Biochemist: Which surface of this Vibrio 2Fe-2S ferredoxin-type domain-containing protein does the nanobody cover? Here are the sequences, each numbered straight along its chain, with no antibody scheme.

Target: MTVELVVNNKTNMVTKGESISDKAHSIEGAEFSCLKGKCGRCLVEVINGELGHLSNSELEFLKLMGLATDGKYRLLCQGIAKSNAVVRKF

Starting nanobody: QVQLQESGGGLVQPGGSLRLSCAASGDVSSIFFVGWYRQSPGKQRELVATIFSDGYRIHVYSVKGRFTISRENAKNAWYLQMNSLKPEDTGVYYCHAGTFDGRLSWGQGTQVTVSS

Co-folded model of the target and the binder:
Amino acid sequence: MTVELVVNNKTNMVTKGESISDKAHSIEGAEFSCLKGKCGRCLVEVINGELGHLSNSELEFLKLMGLATDGKYRLLCQGIAKSNAVVRKF
Amino acid sequence: QVQLQESGGGLVQPGGSLRLSCAASGDVSSIFFVGWYRQSPGKQRELVATIFSDGYRIHVYSVKGRFTISRENAKNAWYLQMNSLKPEDTGVYYCHAGTFDGRLSWGQGTQVTVSS
């Protein structure tokens, strides 16, 4: 029922299928602010794993920044805990 | 629209320093962020650093501690201070801006070459 989310070598246990924004206060290694995919505070690079479907606001943010939209970069607050993932905060 | 012009590139020895400048004109009050990107030979353009209008800064891991993005509000200018340069930092560096309403601008690029 849980998966590991590793952020800058800090391991966080999250319920499988849970929105990461719902646990933002408990996620070690990450920084959050708006939780709506608009501010960029939670921007990460995905090293391993995946965080589910990219939201529309996340796609617009990534396109605005000129970043890939194929899952290599994510706004962590828009992610879903589907399986183990390793990300690196900028 | 926002227009961007980079300057400050050049040839430098490993371990050296350069400061890149990005001057903005046009609708500069609408800028949400400015970022520096680089394209090395044979590679895709990659993010280097971003500064948001509220002052939040991002530096990619490979340049953290060596490069610093900054802004000078009075001049509508952004800077990338590059210290401890390595040959792998060689590439064309681009300034990029996005606005609060979703408009995009790119500069034409400035060459940085780090070579012994």

Structural biologist: It covers the target's helix bearing Phe61, Leu64 and Met65, the loop around Arg41, and a patch running from Leu67 to Arg88 and Phe90. Both the CDRs and the framework take part. All structures here, and every rise or fall in binding, are computed, with no measurement to confirm them.

Biochemist: The first round is L104W, in CDR3. I need a binder at least as good as the starting design. Does this clear that bar?

Structural biologist: Yes, it is predicted to surpass it, and becomes the incumbent, our best design so far. Leucine and tryptophan both rest against the target's Leu64, but the broad indole ring probably covers that hydrophobic side chain more fully.

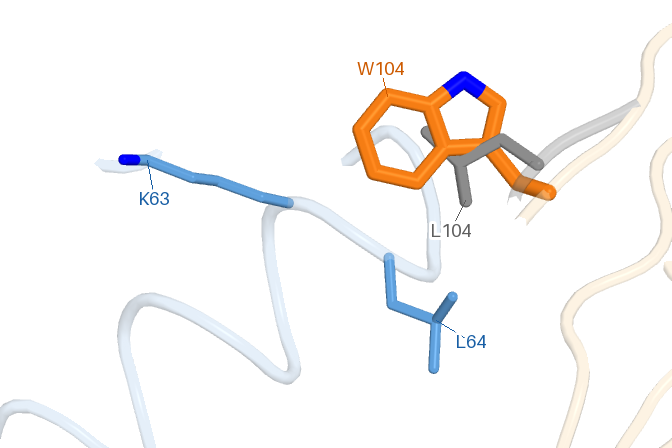
L104W beside the target's Lys63 and Leu64, with the old side chain gray, the new one orange and target residues blue. Throughout, dashed lines are the polar contacts of just the one model drawn; a bond that most other predictions lack is treated as absent in the text.

Biochemist: Would D54Y, in CDR2, be preferred over the incumbent?

Structural biologist: Yes, it is predicted to bind better, so Tyr54 joins Trp104. Aspartate forms a salt bridge with the target's Arg41. Tyrosine instead lies against Cys39 and Arg41 and hydrogen-bonds to the backbone of both. That close fit may be worth more than a charge pair competing with water.

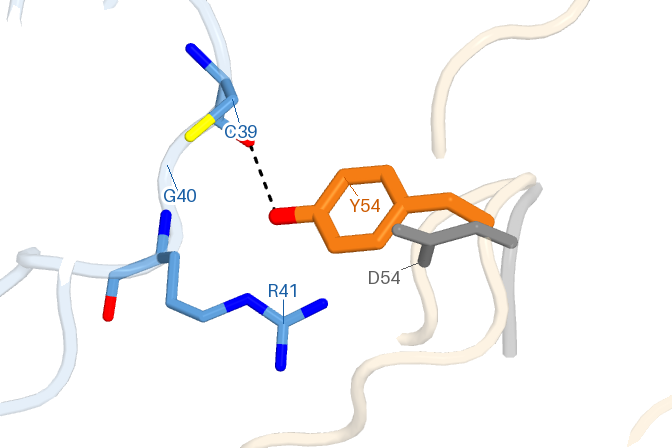
D54Y with the target's Cys39, Gly40 and Arg41.

Biochemist: Would F33L in CDR1, together with Y54D, bind more weakly or more strongly?

Structural biologist: More weakly, the prediction says, so neither is adopted. Leu33 keeps phenylalanine's contacts with the target's Leu64 and Met65, while Asp54 trades the tyrosine's interactions for the old salt bridge. The binder's Phe32 leaves Cys39 and gains Leu64, which Trp104 loses. Undoing the previous gain is a plausible cause, though the two mutations aren't separated.

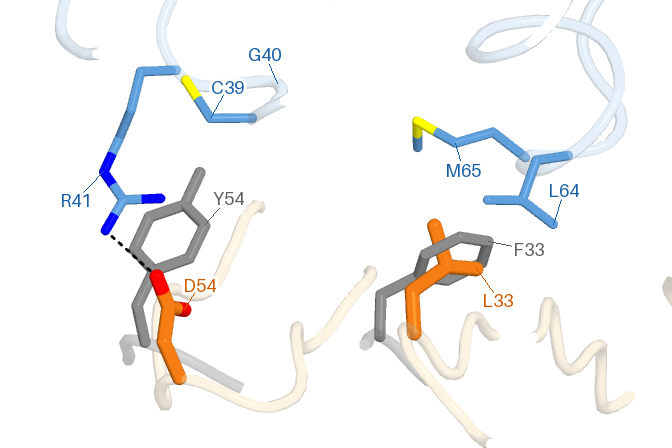
F33L and Y54D with the target's Cys39, Gly40, Arg41, Leu64 and Met65.

Biochemist: I'm curious whether F33D leaves the target bound more firmly.

Structural biologist: No, far less firmly in the prediction, and we drop it. Phe33 sits on the target's Leu64 and Met65, whereas the aspartate variant cannot be placed reliably. Burying a charge against those greasy side chains would probably be costly.

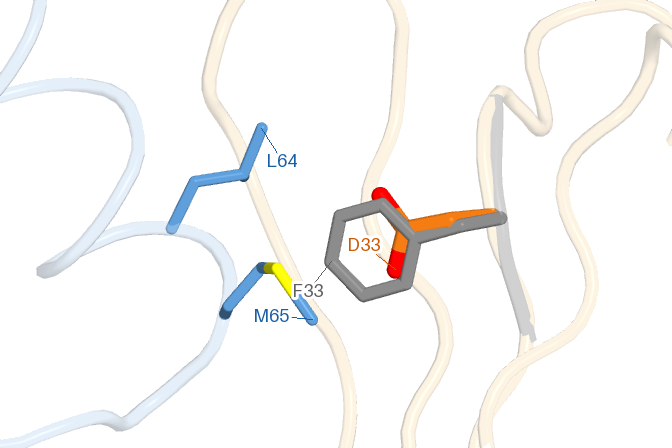
F33D laid onto the earlier design's pose, with the target's Leu64 and Met65.

Biochemist: Give me a call on Y56T, in CDR2: keep, cut or indifferent?

Structural biologist: Cut; predicted binding worsens sharply. Tyr56 leans on the target's Arg41 and hydrogen-bonds to its backbone. Threonine only grazes that residue, presumably because it is too short.

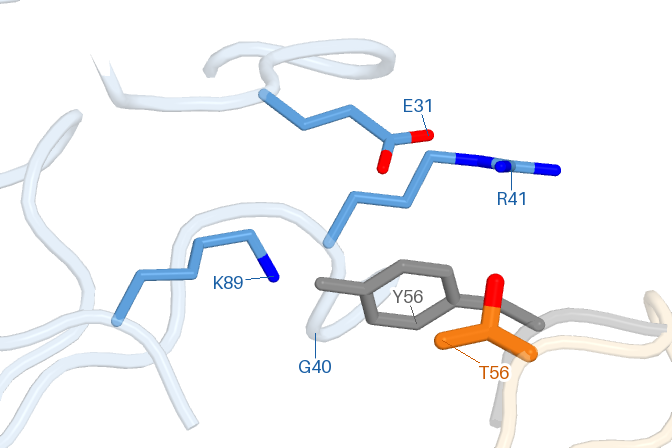
Y56T with the target's Glu31, Gly40, Arg41 and Lys89.

Biochemist: Does W104Y retain less affinity than the incumbent?

Structural biologist: No, it is expected to retain about the same, so Trp104 stays. Tyrosine covers the target's Leu64 as tryptophan does, suggesting that either aromatic face will serve.

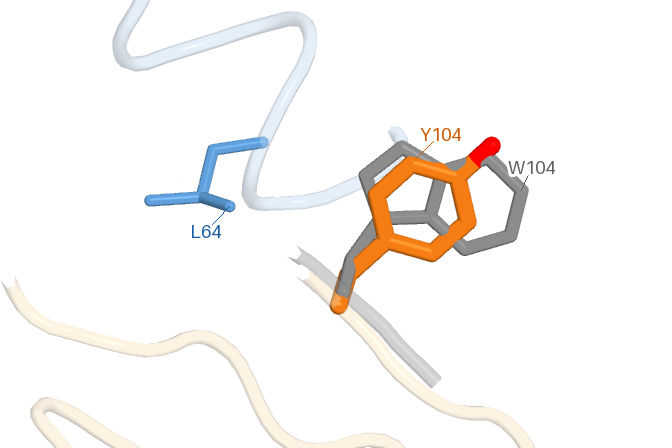
W104Y with the target's Leu64.

Biochemist: Does R103P, in CDR3, at least match the incumbent?

Structural biologist: No, it is predicted to fall far short. Arg103 only brushes the target's Leu64, and proline makes no lasting contact. Yet the binder's Phe32 loses Phe61, and Tyr54 loses both its packing and its hydrogen bond with Arg41. Proline restricts the backbone, so it may reshape CDR3 and disturb the other loops.

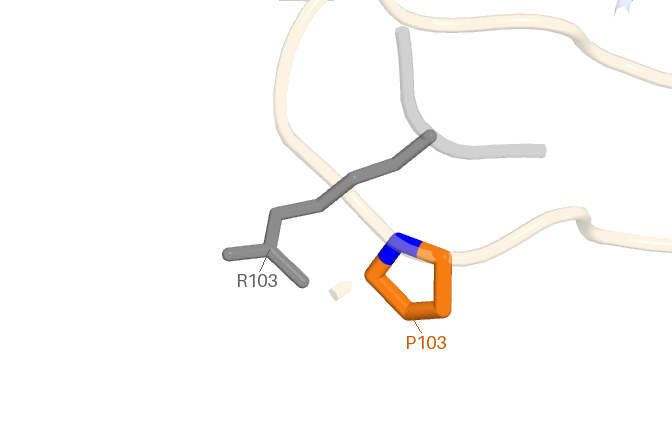
R103P, with no target residue near enough to be drawn.

Biochemist: Would you prefer F52W in CDR2, combined with R103T?

Structural biologist: No, the incumbent binds far better in the prediction. Its Phe52 nestles against the target's Gly40, Phe61 and Met65, and its Arg103 skims Leu64; the variant has no dependable binding position. Tryptophan could be too bulky there, but losing the arginine might also matter.

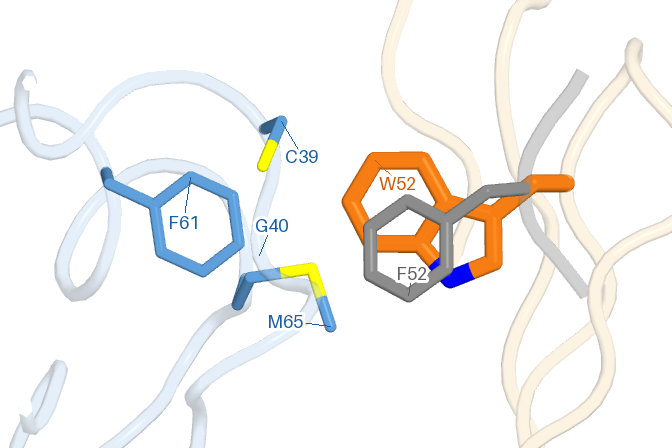
F52W with the target's Cys39, Gly40, Phe61 and Met65.

Biochemist: Would F32W, in CDR1, bind more weakly or more strongly?

Structural biologist: Much more weakly, by the prediction. Phe32 touches the target's Cys39 and Phe61. Tryptophan keeps those and adds Lys38 and Leu64, but the binder's Tyr54 loses its hydrogen bond to the Arg41 backbone. The larger ring may crowd the site; extra contacts need not mean a better fit.

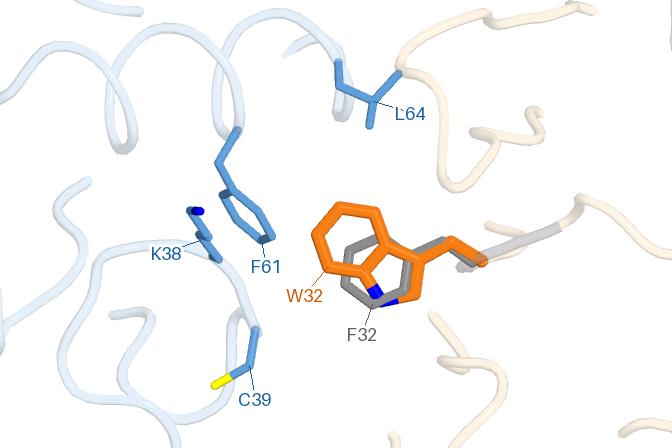
F32W with the target's Lys38, Cys39, Phe61 and Leu64.

Biochemist: Does F52G leave the target held more firmly?

Structural biologist: No, the modelled hold is far looser. With the ring gone, so is its packing against the target's Gly40, Phe61 and Met65. The binder adopts a different pose, with Gly52 just grazing Phe90. This suggests that Phe52 anchors the binder between the target's loop and helix.

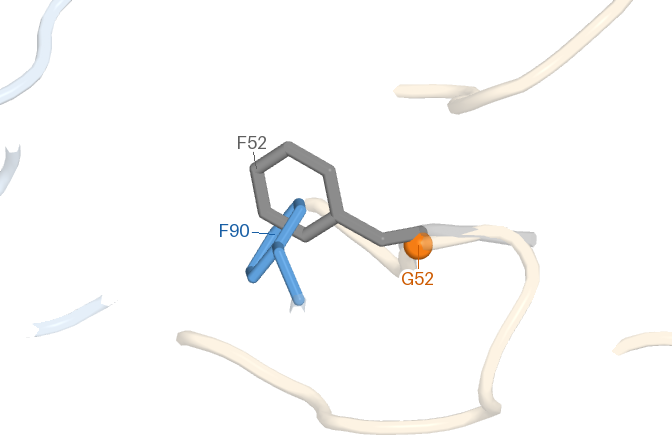
F52G near the target's Phe90, with the old binder laid onto the new pose.

Biochemist: Keep, cut or indifferent on G98P, in CDR3?

Structural biologist: Cut; computed binding is much worse. Gly98 hardly meets the target's Leu64. Proline contacts Cys39 in a shifted pose, while the binder's Tyr61 comes off Arg88 and His96 stops packing against Met65. The loop may need glycine's small size or backbone freedom.

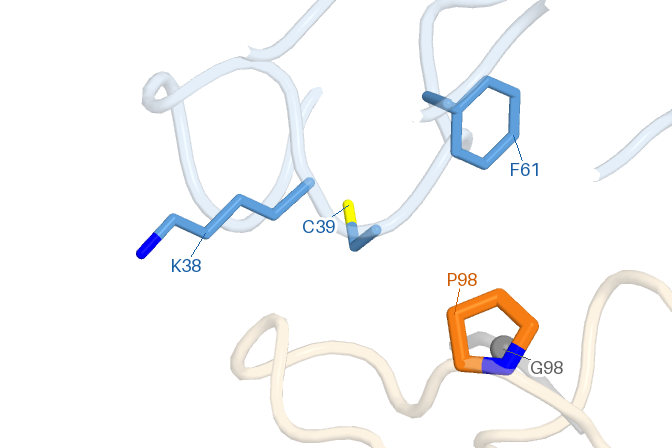
G98P with the target's Lys38, Cys39 and Phe61, the old binder laid onto the new pose.

Biochemist: Does T50A, in CDR2, give up any affinity?

Structural biologist: No, predicted affinity is about level, and we stay with Thr50. Threonine rests on the target's Met65 and alanine scarcely reaches it, so that contact appears to contribute little.

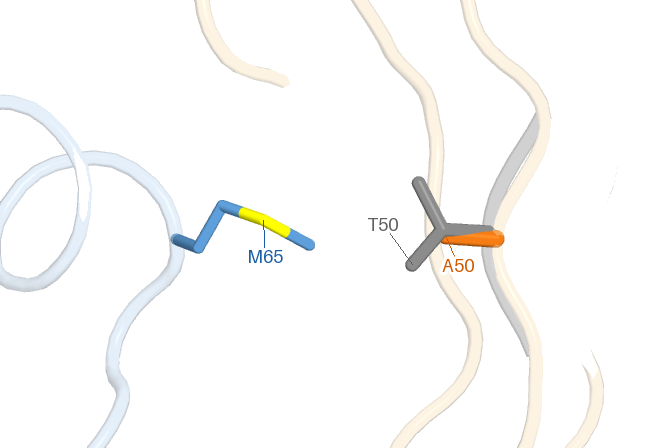
T50A with the target's Met65.

Biochemist: Does Y54F with G98F meet the bar the incumbent sets?

Structural biologist: No, it is predicted to miss by a wide margin, and no trustworthy pose emerges. Phe54 lacks the hydroxyl of the tyrosine that hydrogen-bonds to the target's Cys39 and Arg41 backbone. Phe98 puts a ring where glycine only skirts Leu64. Either change could be responsible.

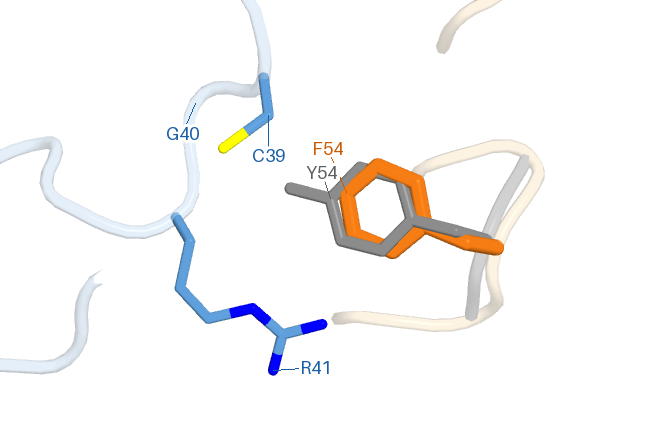
Y54F laid onto the earlier design's pose, with the target's Cys39, Gly40 and Arg41.

Biochemist: Would F33L, paired with G102Y in CDR3, be preferred?

Structural biologist: Yes, it is predicted to bind better, and both mutations enter the incumbent. Leu33 preserves contact with the target's Leu64 and Met65. Where Gly102 only brushes Leu64, tyrosine spreads across Glu60, Phe61 and Leu64. The binder's Tyr37 also gains Gly66 and Leu67, and Trp104 gains Lys63, though Tyr54 loses its hydrogen bond to Arg41. Wider coverage of the helix is an attractive explanation, but neither mutation is tested alone.

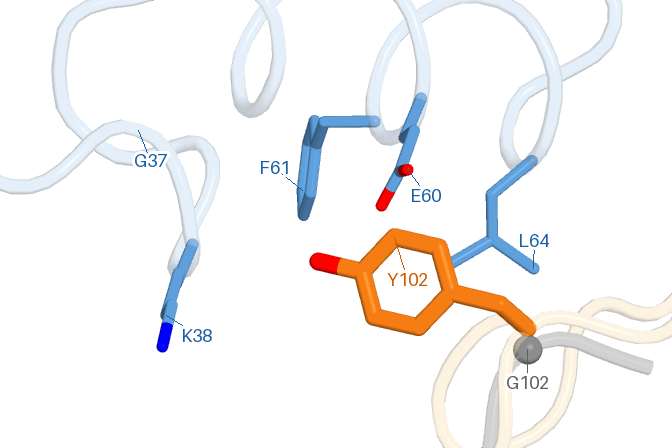
G102Y with the target's Gly37, Lys38, Glu60, Phe61 and Leu64.

Biochemist: What about F32N with F52P: weaker or stronger?

Structural biologist: Far weaker in the prediction, with no convincing pose. In the incumbent, Phe32 meets the target's Cys39 and Phe61, and Phe52 meets Gly40, Phe61 and Met65. Removing both rings probably strips much of the hydrophobic cover from Phe61, though I can't apportion the loss.

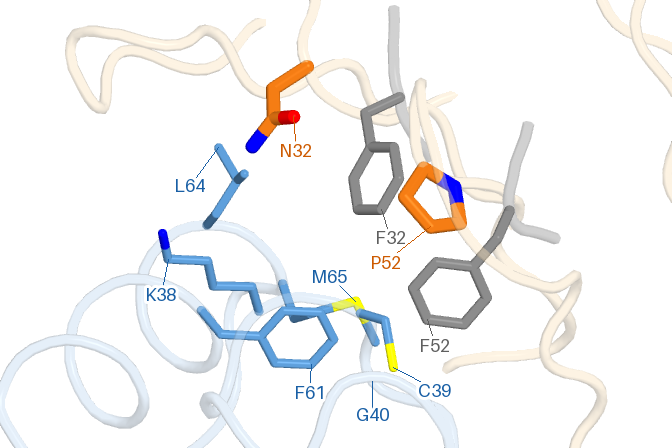
F32N and F52P with the target's Lys38, Cys39, Gly40, Phe61, Leu64 and Met65.

Biochemist: I wonder whether L33Q binds the target more firmly.

Structural biologist: No, about as firmly, as modelled, so Leu33 remains. Glutamine keeps the target's Met65 but lets go of Leu64. Elsewhere the binder's Phe32 picks up Leu64 and Ile58 picks up Leu43, while Tyr37 loses Gly66 and Leu67, and Tyr102 loses Phe61. These shifts may roughly cancel. Position 33 seems to accept a neutral polar side chain, unlike the short, charged aspartate tried in an earlier design.

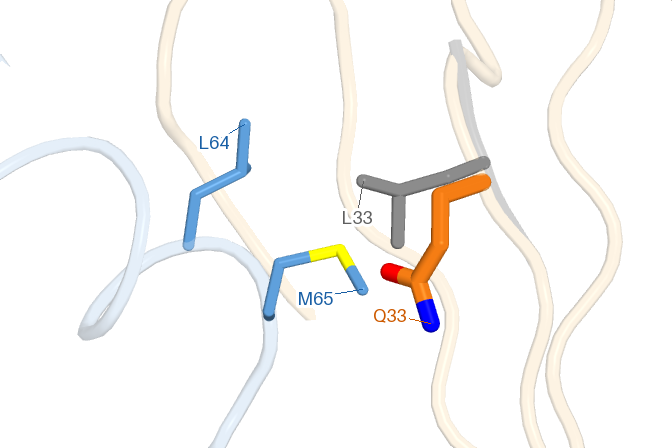
L33Q with the target's Leu64 and Met65.

Biochemist: What's your call on F52Q with G98R?

Structural biologist: Cut; predicted binding drops steeply, and the variant cannot be positioned with any certainty. Glutamine replaces the ring against the target's Gly40, Phe61 and Met65, and a long, charged arginine replaces the glycine near Leu64. Both positions have been sensitive alone, so either could account for it.

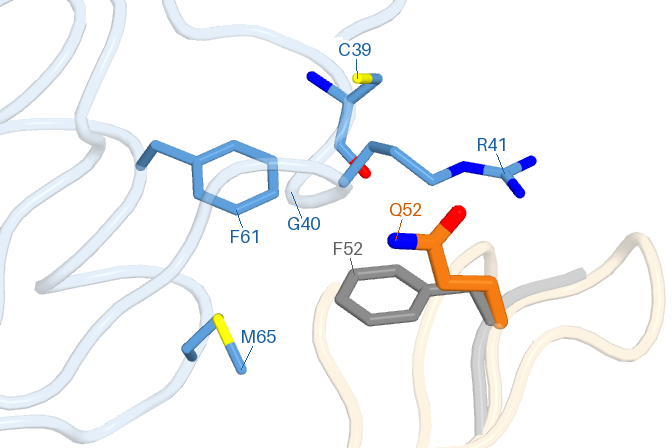
F52Q laid onto the earlier design's pose, with the target's Cys39, Gly40, Arg41, Phe61 and Met65.

Biochemist: Does Y56N retain less affinity than the incumbent?

Structural biologist: Yes, far less is predicted, so Tyr56 stays. Tyrosine lies along the target's Arg41, which asparagine scarcely reaches. The binder's Tyr37 also loses Leu67, and Tyr102 loses Phe61. As with threonine, a small polar group seems a poor substitute for the ring.

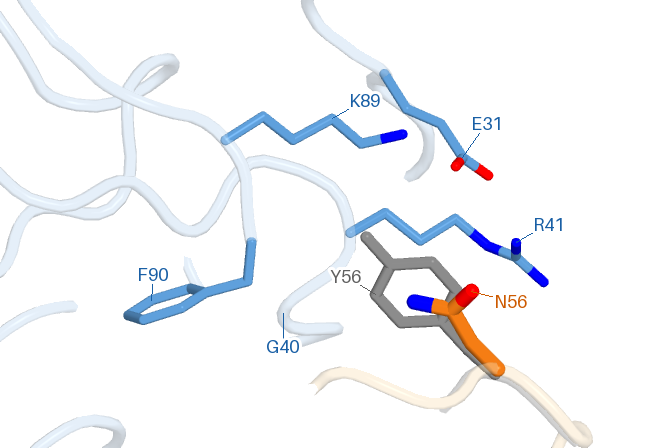
Y56N with the target's Glu31, Gly40, Arg41, Lys89 and Phe90.

Biochemist: Which design comes out best overall?

Structural biologist: The one carrying F33L, D54Y, G102Y and L104W. It is predicted to bind far better than the starting nanobody, and its modelled interface is a confident one.

Final nanobody: QVQLQESGGGLVQPGGSLRLSCAASGDVSSIFLVGWYRQSPGKQRELVATIFSYGYRIHVYSVKGRFTISRENAKNAWYLQMNSLKPEDTGVYYCHAGTFDYRWSWGQGTQVTVSS

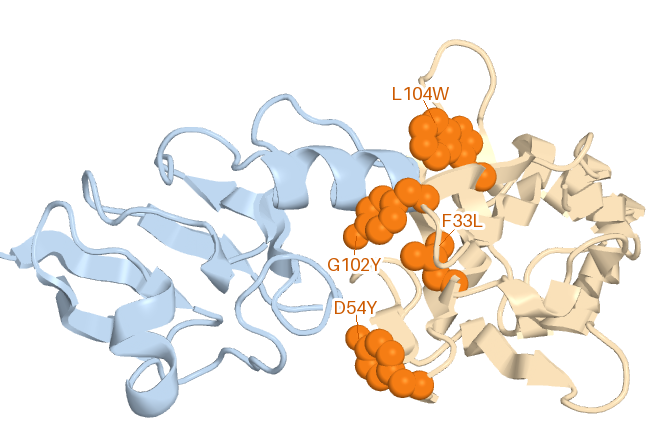
The whole final complex, with the target pale blue, the binder pale orange and side chains that differ from the start as orange spheres.

Biochemist: So what does this target want from a binder?

Structural biologist: The predictions favor aromatic and hydrophobic cover over its helix and the neighboring loop. On the binder, that means phenylalanine at 32 and 52 around the target's Phe61, and tyrosine at 54 and 56 against Arg41, with Tyr54 also hydrogen-bonding to the Cys39 backbone. Along the helix they favor tryptophan or tyrosine at 104, and Tyr102 in combination with Leu33. Position 33 also tolerates glutamine, and 50 tolerates alanine.

The binder's Tyr37 and His96 hydrogen-bond to the helix backbone, while Leu47, Ile58, Val60 and Tyr61 cover the patch formed by the target's Leu67, Arg88 and Phe90. None of these is mutated, so their importance is untested.

The predictions argue against aspartate at binder position 33, tryptophan at 32, small polar residues at 56, removing the ring at 52, and proline at 98 or 103. Gly98 and Arg103 make little contact, yet appear to help hold the interface in shape.